Engineer: The surface this nanobody covers is a helix and the neighbouring loops and strands of a GCN5 family acetyltransferase from Bacillota.

The target is: MILETPRLILRKISTGDYQGISRILQDAEVMYAWGHAFSDQEVTAWINENIMRYERDGYSYWAVIEKSSGQLIGVCGIIAESADNEDYVGIGYIFNKAFWHQGLAFESANACKSYALHTLKIPELTAQIIPENFSSRNLAEKLDMSVMKQFNRLYRGKLVPHILYGCSK

The starting nanobody is: EVQLVESGGGLVQPGGSLRLSCTASGMILSNNSMGWYRQAPGNQRELAATINSKGYSVYADSVKGRFTISRDKNTVYLQMNSLKPEDTAVYYCHLTEWRGNTPIEIYWGQGTQVTVSS

Modelled complex:
């Protein structure tokens, strides 16, 4: 167990989570903001990358478990990533659509923010969000994050605009 | 387009060694990982070993201590020692390009047969 909230447990992802994670990452509606739903091989690669990052960084995406059902309902975590040739530590979350609009994404993301800033002593937490992802932009604002800059990211041959949000302690 | 050129492999007796190599060419994002997945007949493709561009490596439990992955820029090597019959598989070189921890593209080699048999 990494984090606990009133309704949620956040824990490390393992290879045994493949089926639960696939139900989320292979849903095209959920993955709209990522540009594509993941193939079987991409889900496997994503899981292994997170497991490697636990050793390298001490954090990455965690499995979000609903306490009442024991079900894996999302992933949320703290991610090292670059933007515009600079290194950042960001927050990310992806939830099963059946669990949207229940405050669960905020509950998990807010816990991750507190853990990053106060326990891990990360000086600045960021989020990289496409402009059309209004729900994630609203969540970033609810987390008291503000726009730091805008940039473009190459994605499968296309330049995709992104907004960099940030906050600090 | 990224292309992967594989070499190595073959038939070896139990306890023997093999060395695989894979070279990537083309326009490659700096945030990437390379390595091998393997697939035995009737099984799904599984990770054997991977190494990112900064030298961090991950091994499947079944190969830890016997396999060593290393990397020189866009060429990766897999030293396979103390080979067992259960290591018999087609070994696929892969390169994954990342944005953060999101896979952007995965490229695969054609596969290299490794057979461990007496």
């Amino acid at each position: 167990m990494i984090l606990e909230t009133p309704r949620l447990i956040l824990r490390k992802i393992s290879t045994g989570d493949y089926q639960g994670i696939s139900r989320i990452l292979q849903d095209a509606e959920v993955m709209y903001a990522w540009g594509h739903a993941f193939s079987d091989q991409e889900v496997t690669a994503w899981i292994n990358e997170n497991i490697m990052r636990y050793e390298r960084d001490g954090y990455s995406y965690w499995a979000v478990i609903e306490k009442s059902s024991g079900q894996l309902i999302g992933v949320c975590g703290i991610i090292a990533e670059s933007a515009d040739n600079e290194d950042y530590v960001g927050i990310g979350y992806i939830f099963n659509k059946a669990f949207w609009h229940q405050g669960l994404a905020f509950e998990s993301a807010n816990a991750c923010k507190s853990y990053a800033l106060h326990t891990l002593k990360i000086p600045e937490l960021t989020a990289q969000i496409i402009p059309e992802n209004f729900s994630s932009r609203n969540l970033a604002e609810k987390l008291d994050m503000s726009v730091m800059k805008q940039f473009n990211r190459l994605y499968r041959g296309k330049l995709v605009p992104h907004i960099l949000y940030g906050c600090s302690k | 387009e990224v292309q992967l050129v594989e070499s190595g492999g073959g038939l070896v007796q139990p306890g023997g060694s093999l060395r695989l190599s894979c070279t990537a060419s083309g326009m490659i994002l700096s945030n990437n990982s390379m390595g091998w997945y393997r697939q035995a007949p009737g099984n799904q493709r599984e990770l054997a070993a991977t190494i990112n561009s900064k030298g961090y490596s991950v091994y499947a439990d079944s190969v830890k201590g016997r396999f060593t992955i290393s990397r020189d820029k866009n060429t990766v090597y897999l030293q396979m020692n103390s080979l067992k019959p259960e290591d018999t598989a087609v070994y696929y070189c892969h390169l994954t390009e990342w944005r953060g921890n999101t896979p952007i593209e995965i490229y695969w080699g054609q596969g290299t047969q490794v057979t461990v048999s007496s």

Analyst: Numbering is sequential along each chain, with no antibody scheme. All structures and binding changes here are computational predictions, not observations. Each trial mutates the template, the best nanobody so far.

Engineer: In CDR3, G100 makes a backbone hydrogen bond to target R53. Would G100N likely compromise the nanobody's hold?

Analyst: Unlikely; the hold is predicted to tighten, and this becomes the template. Asparagine rests against target E81 and hydrogen-bonds to the side chain and backbone of S82. It probably helps by reaching polar groups that glycine cannot.

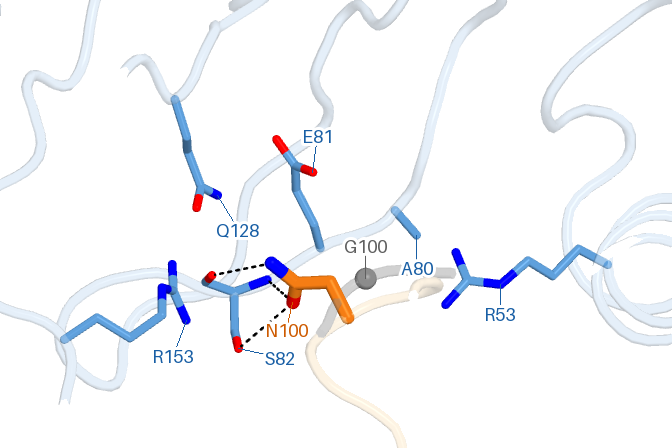
G100N near target R53, E81 and S82, with the old side chain gray, the new one orange and target residues blue. Dashes in these pictures mark polar contacts in a single prediction; the discussion ignores those that don't recur across predictions.

Engineer: Is N100K, replacing that partner of target E81 and S82, an improvement?

Analyst: No, it's a large predicted step backward. Lysine lies against target W34 instead, and the nanobody shifts, losing contacts with target A45, Y61 and F38. A long cation may fit poorly near target R153.

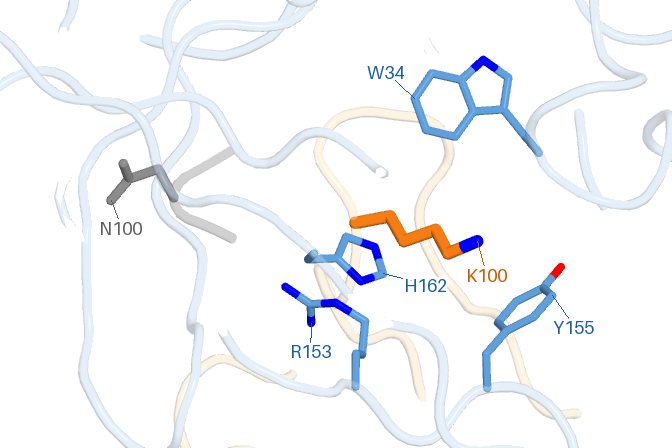
N100K with target W34, R153 and Y155.

Engineer: In CDR2, Y56 leans on target R56. Y56V: keep or toss?

Analyst: Toss; predicted binding worsens. Valine touches target M52 instead, and binder N100 loses a hydrogen bond to target S82. A broad ring probably covers the arginine better than a short branched chain can.

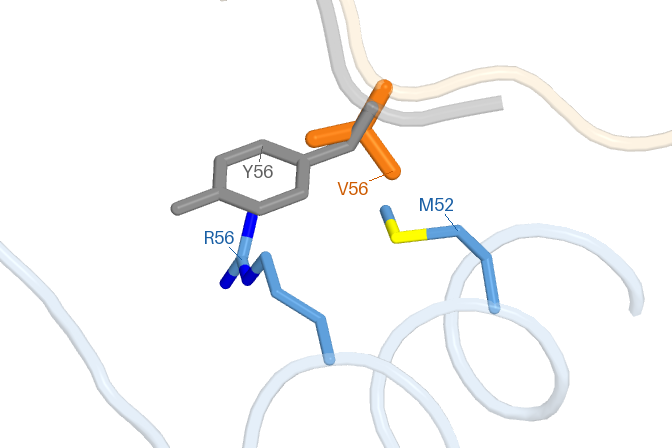
Y56V beside target M52 and R56.

Engineer: The template's N100 still bonds to target S82. Briefly: N100D and binding?

Analyst: No real effect is predicted, so asparagine stays. Aspartate retains the bond to the S82 backbone and forms a salt bridge with target R153, but sits near the target's negative E81. Attraction and repulsion may cancel.

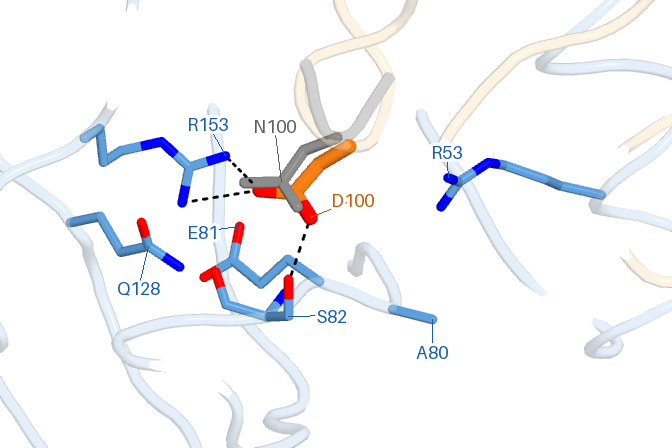
N100D among target E81, S82 and R153.

Engineer: V58 in CDR2 touches target M52. Would V58L likely weaken the hold?

Analyst: Unlikely; the modelled hold tightens, and the template takes leucine. It meets target N48, while binder N52 settles against target M52. The extra reach probably improves packing along the helix, although binder N100 loses a bond to target S82.

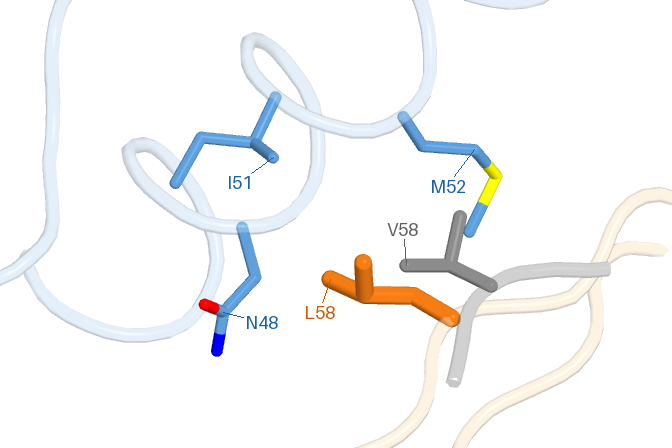
V58L with target N48, I51 and M52.

Engineer: CDR3's N101 now contacts target Y61 and makes a backbone hydrogen bond to target W46. Does N101D improve on the template?

Analyst: No, it's predicted to be on par, and isn't carried forward. Aspartate keeps both contacts, adds a hydrogen bond to Y61 and touches target I79. Binder E105 loses its salt bridge to target R56's fellow arginine R156, perhaps offsetting those gains.

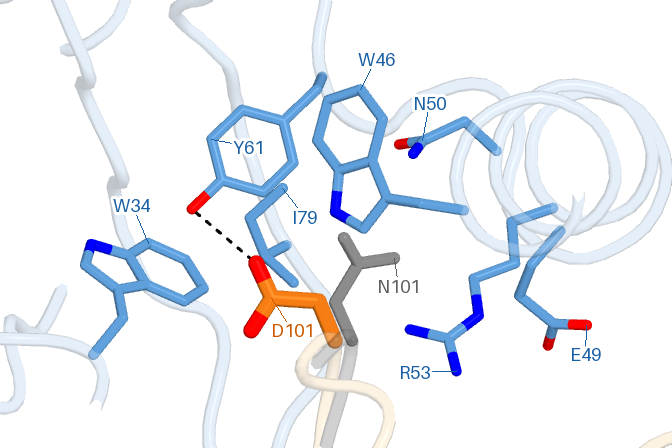
N101D with target W46, Y61 and I79.

Engineer: Binder Y56 covers target M52 and R56, binder N101 meets target W46 and Y61, and binder P103 engages target H36, F38 and E42. Y56L/N101Q/P103K: keep or toss?

Analyst: Toss; computed binding worsens sharply. Leucine keeps its partners, but glutamine turns to target E81 and I91, lysine moves to target W34, and the nanobody repositions. Losing proline's rigidity may unsettle CDR3, though no single mutation can be blamed.

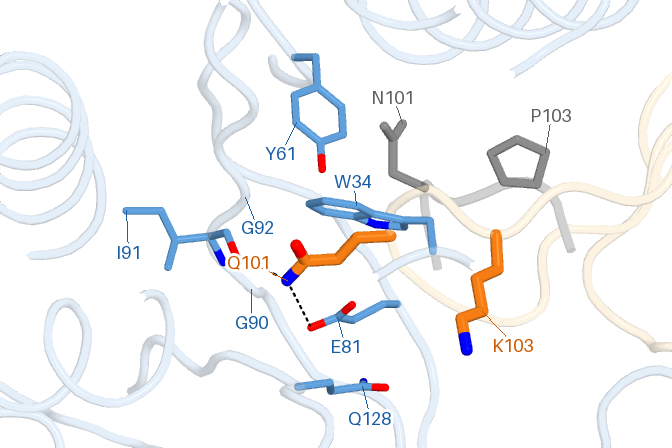
N101Q/P103K with target W34, E81 and I91.

Engineer: Binder L58 rests on target N48. Briefly: L58R and binding?

Analyst: It impairs predicted binding. Arginine contacts target I51 instead. This partly hydrophobic patch seems to suit leucine better than a longer, charged chain.

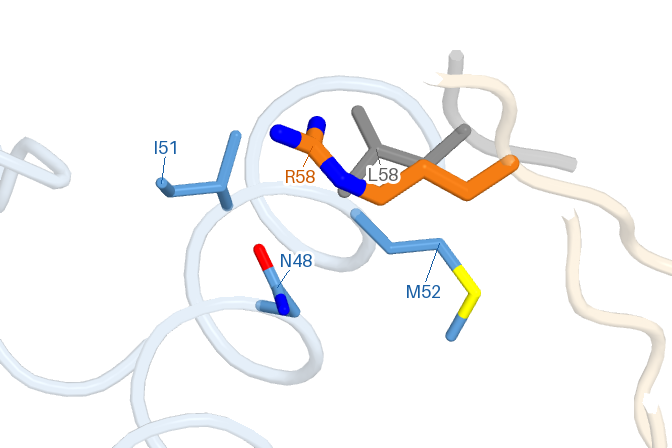
L58R beside target N48, I51 and M52.

Engineer: T96 in CDR3 only grazes target A45. Would T96L likely compromise the hold?

Analyst: Yes, severely, by prediction. Leucine presses on target A45 and E49, but the nanobody moves, and its W98, N101 and T102 lose target A45, Y61 and F38 respectively. The added bulk probably wedges the loop out of place.

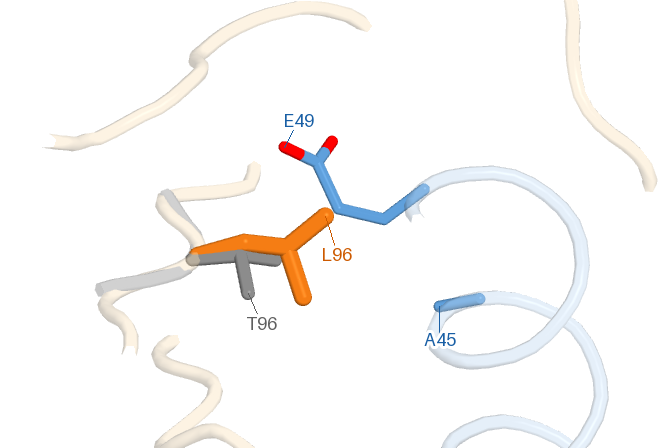
T96L with target A45 and E49.

Engineer: CDR2's N52 lies against target M52. Is N52D an improvement?

Analyst: Yes, a predicted improvement, and the new template. Aspartate forms a salt bridge with target R56, and binder L58 picks up target M52. The likely benefit is a complementary charge with almost no change in size.

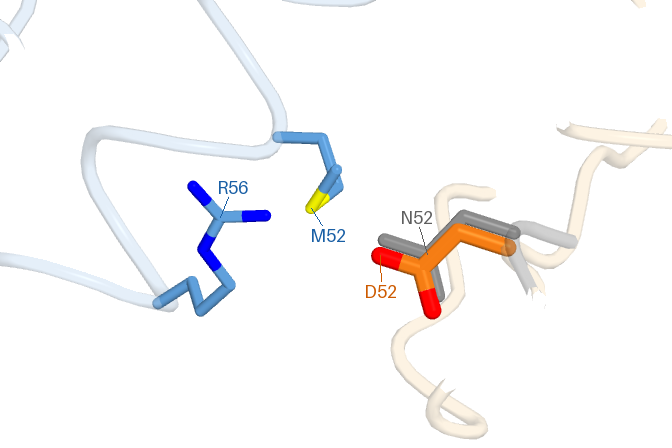
N52D near target M52 and R56.

Engineer: Binder N100 now touches target E81 and bonds to target S82 and Q128. The reversion N100G: keep or toss?

Analyst: Toss; binding is expected to worsen. Glycine offers only a backbone bond to target R53, and binder P103 loses its bond to target H36. That again suggests the polar side chain is useful.

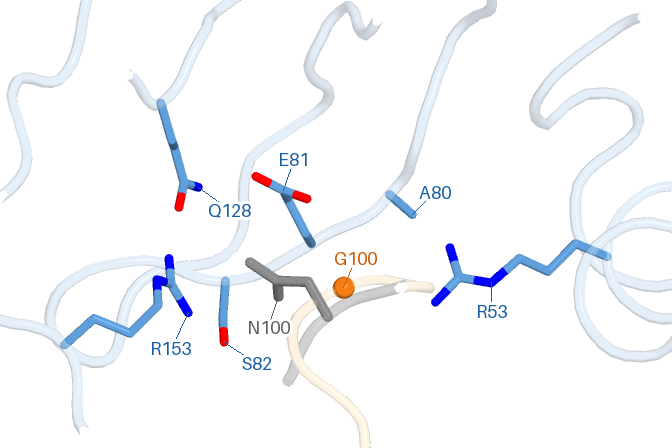
N100G with target R53, E81, S82 and Q128.

Engineer: Binder S57 brushes target M52, binder R99 lies against target Y155 and like-charged R153, and binder E105 salt-bridges target R156. Briefly: S57Y/R99E/E105Q and binding?

Analyst: Predicted binding improves, and all three enter the template. Glutamate forms a salt bridge with target R153, tyrosine only skims target M52, and glutamine has no lasting contact. Turning repulsion into attraction is a plausible cause, but no trial separates these mutations.

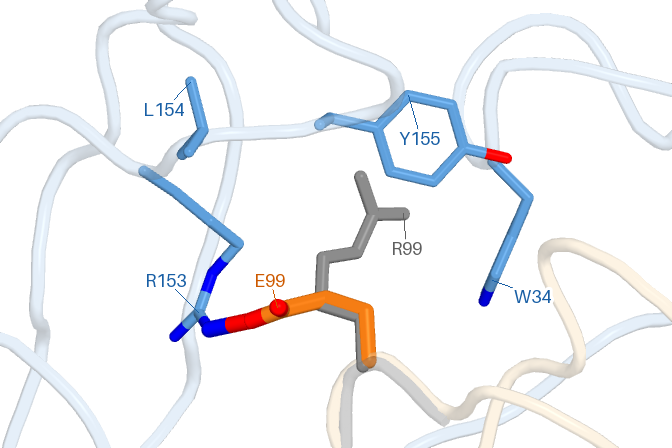
R99E beside target R153 and Y155.

Engineer: Binder L58 now spans target N48, I51 and M52. Would L58V likely loosen the hold?

Analyst: Yes, the prediction is a weaker hold. Valine reaches only M52, so it is probably too short to cover the patch.

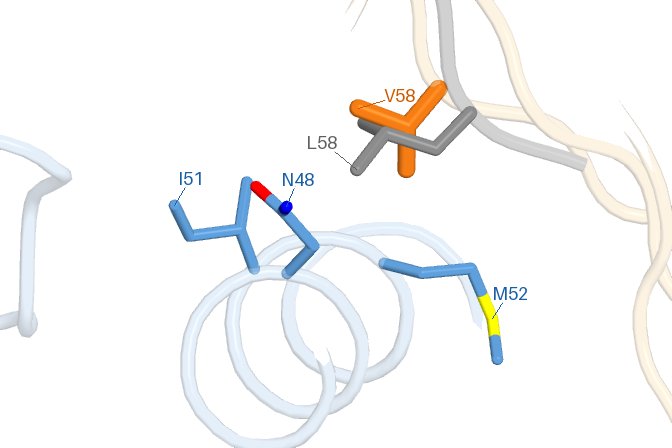
L58V against target N48, I51 and M52.

Engineer: I106 in CDR3 sits against target Q41 and E42. Is I106D an improvement?

Analyst: No, computed binding is on par, so isoleucine stays. Aspartate gives up that packing and brings a like charge near E42. Binder Y37 and H94 gain contacts with target Q41, which may compensate, although Y37 leaves target T44 and N48.

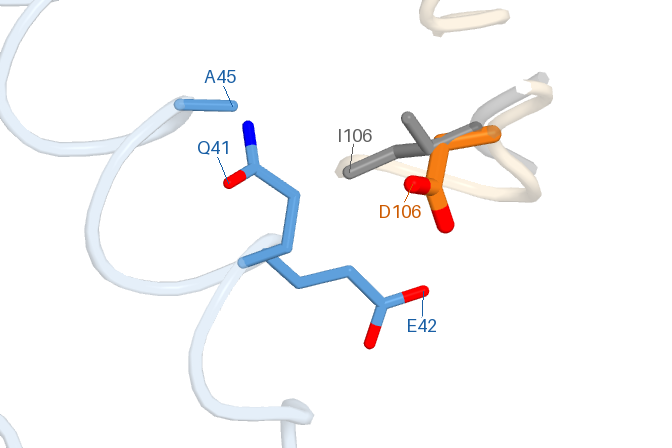
I106D near target Q41 and E42.

Engineer: CDR3's W98 lies across target A45, W46 and E49. W98P: keep or toss?

Analyst: Toss; predicted binding is far worse. Proline scarcely reaches target E49 and R53, and the nanobody shifts. Losing the large ring probably removes an anchor, and proline may also distort the loop.

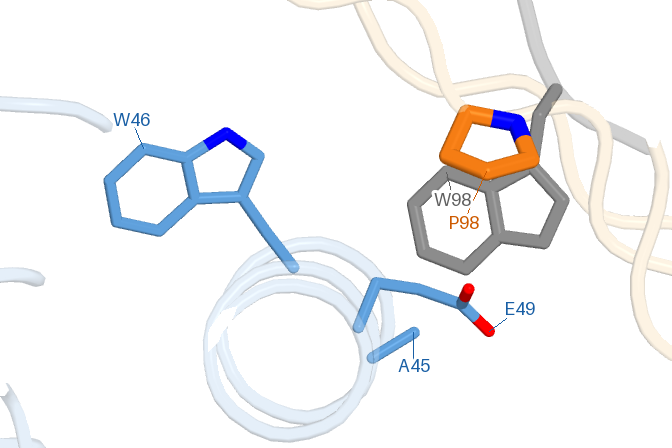
W98P with target A45, W46 and E49.

Engineer: Which design comes out best overall?

Analyst: The one carrying N52D/S57Y/V58L/R99E/G100N/E105Q. It is predicted to bind far better than the start, with a confidently modelled interface.

Its sequence is: EVQLVESGGGLVQPGGSLRLSCTASGMILSNNSMGWYRQAPGNQRELAATIDSKGYYLYADSVKGRFTISRDKNTVYLQMNSLKPEDTAVYYCHLTEWENNTPIQIYWGQGTQVTVSS

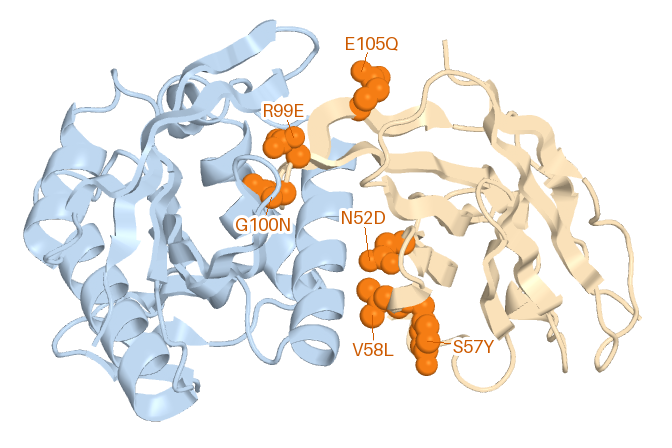
The final complex, with the target pale blue, the nanobody pale orange and side chains that differ from the start as orange spheres.

Engineer: What does this target want from a binder?

Analyst: The predictions favor broad packing along its helix: binder W98 over target A45, W46 and E49, binder L58 over target N48, I51 and M52, and an aromatic ring at binder 56 against target R56. Framework Y37, L47 and W108 flank that helix, while binder N101 through I104 reach target Y61, F38 and Y155.

They also favor a short polar side chain at binder 100 for target S82, and acids facing the target's arginines: binder D52 for R56 and, less certainly, binder E99 for R153. Acids at binder 100, 101 and 106 bring no further predicted gain. On the binder, they argue against lysine or glycine at 100, arginine at 58, valine at 56 or 58, leucine's bulk at 96 and proline at 98.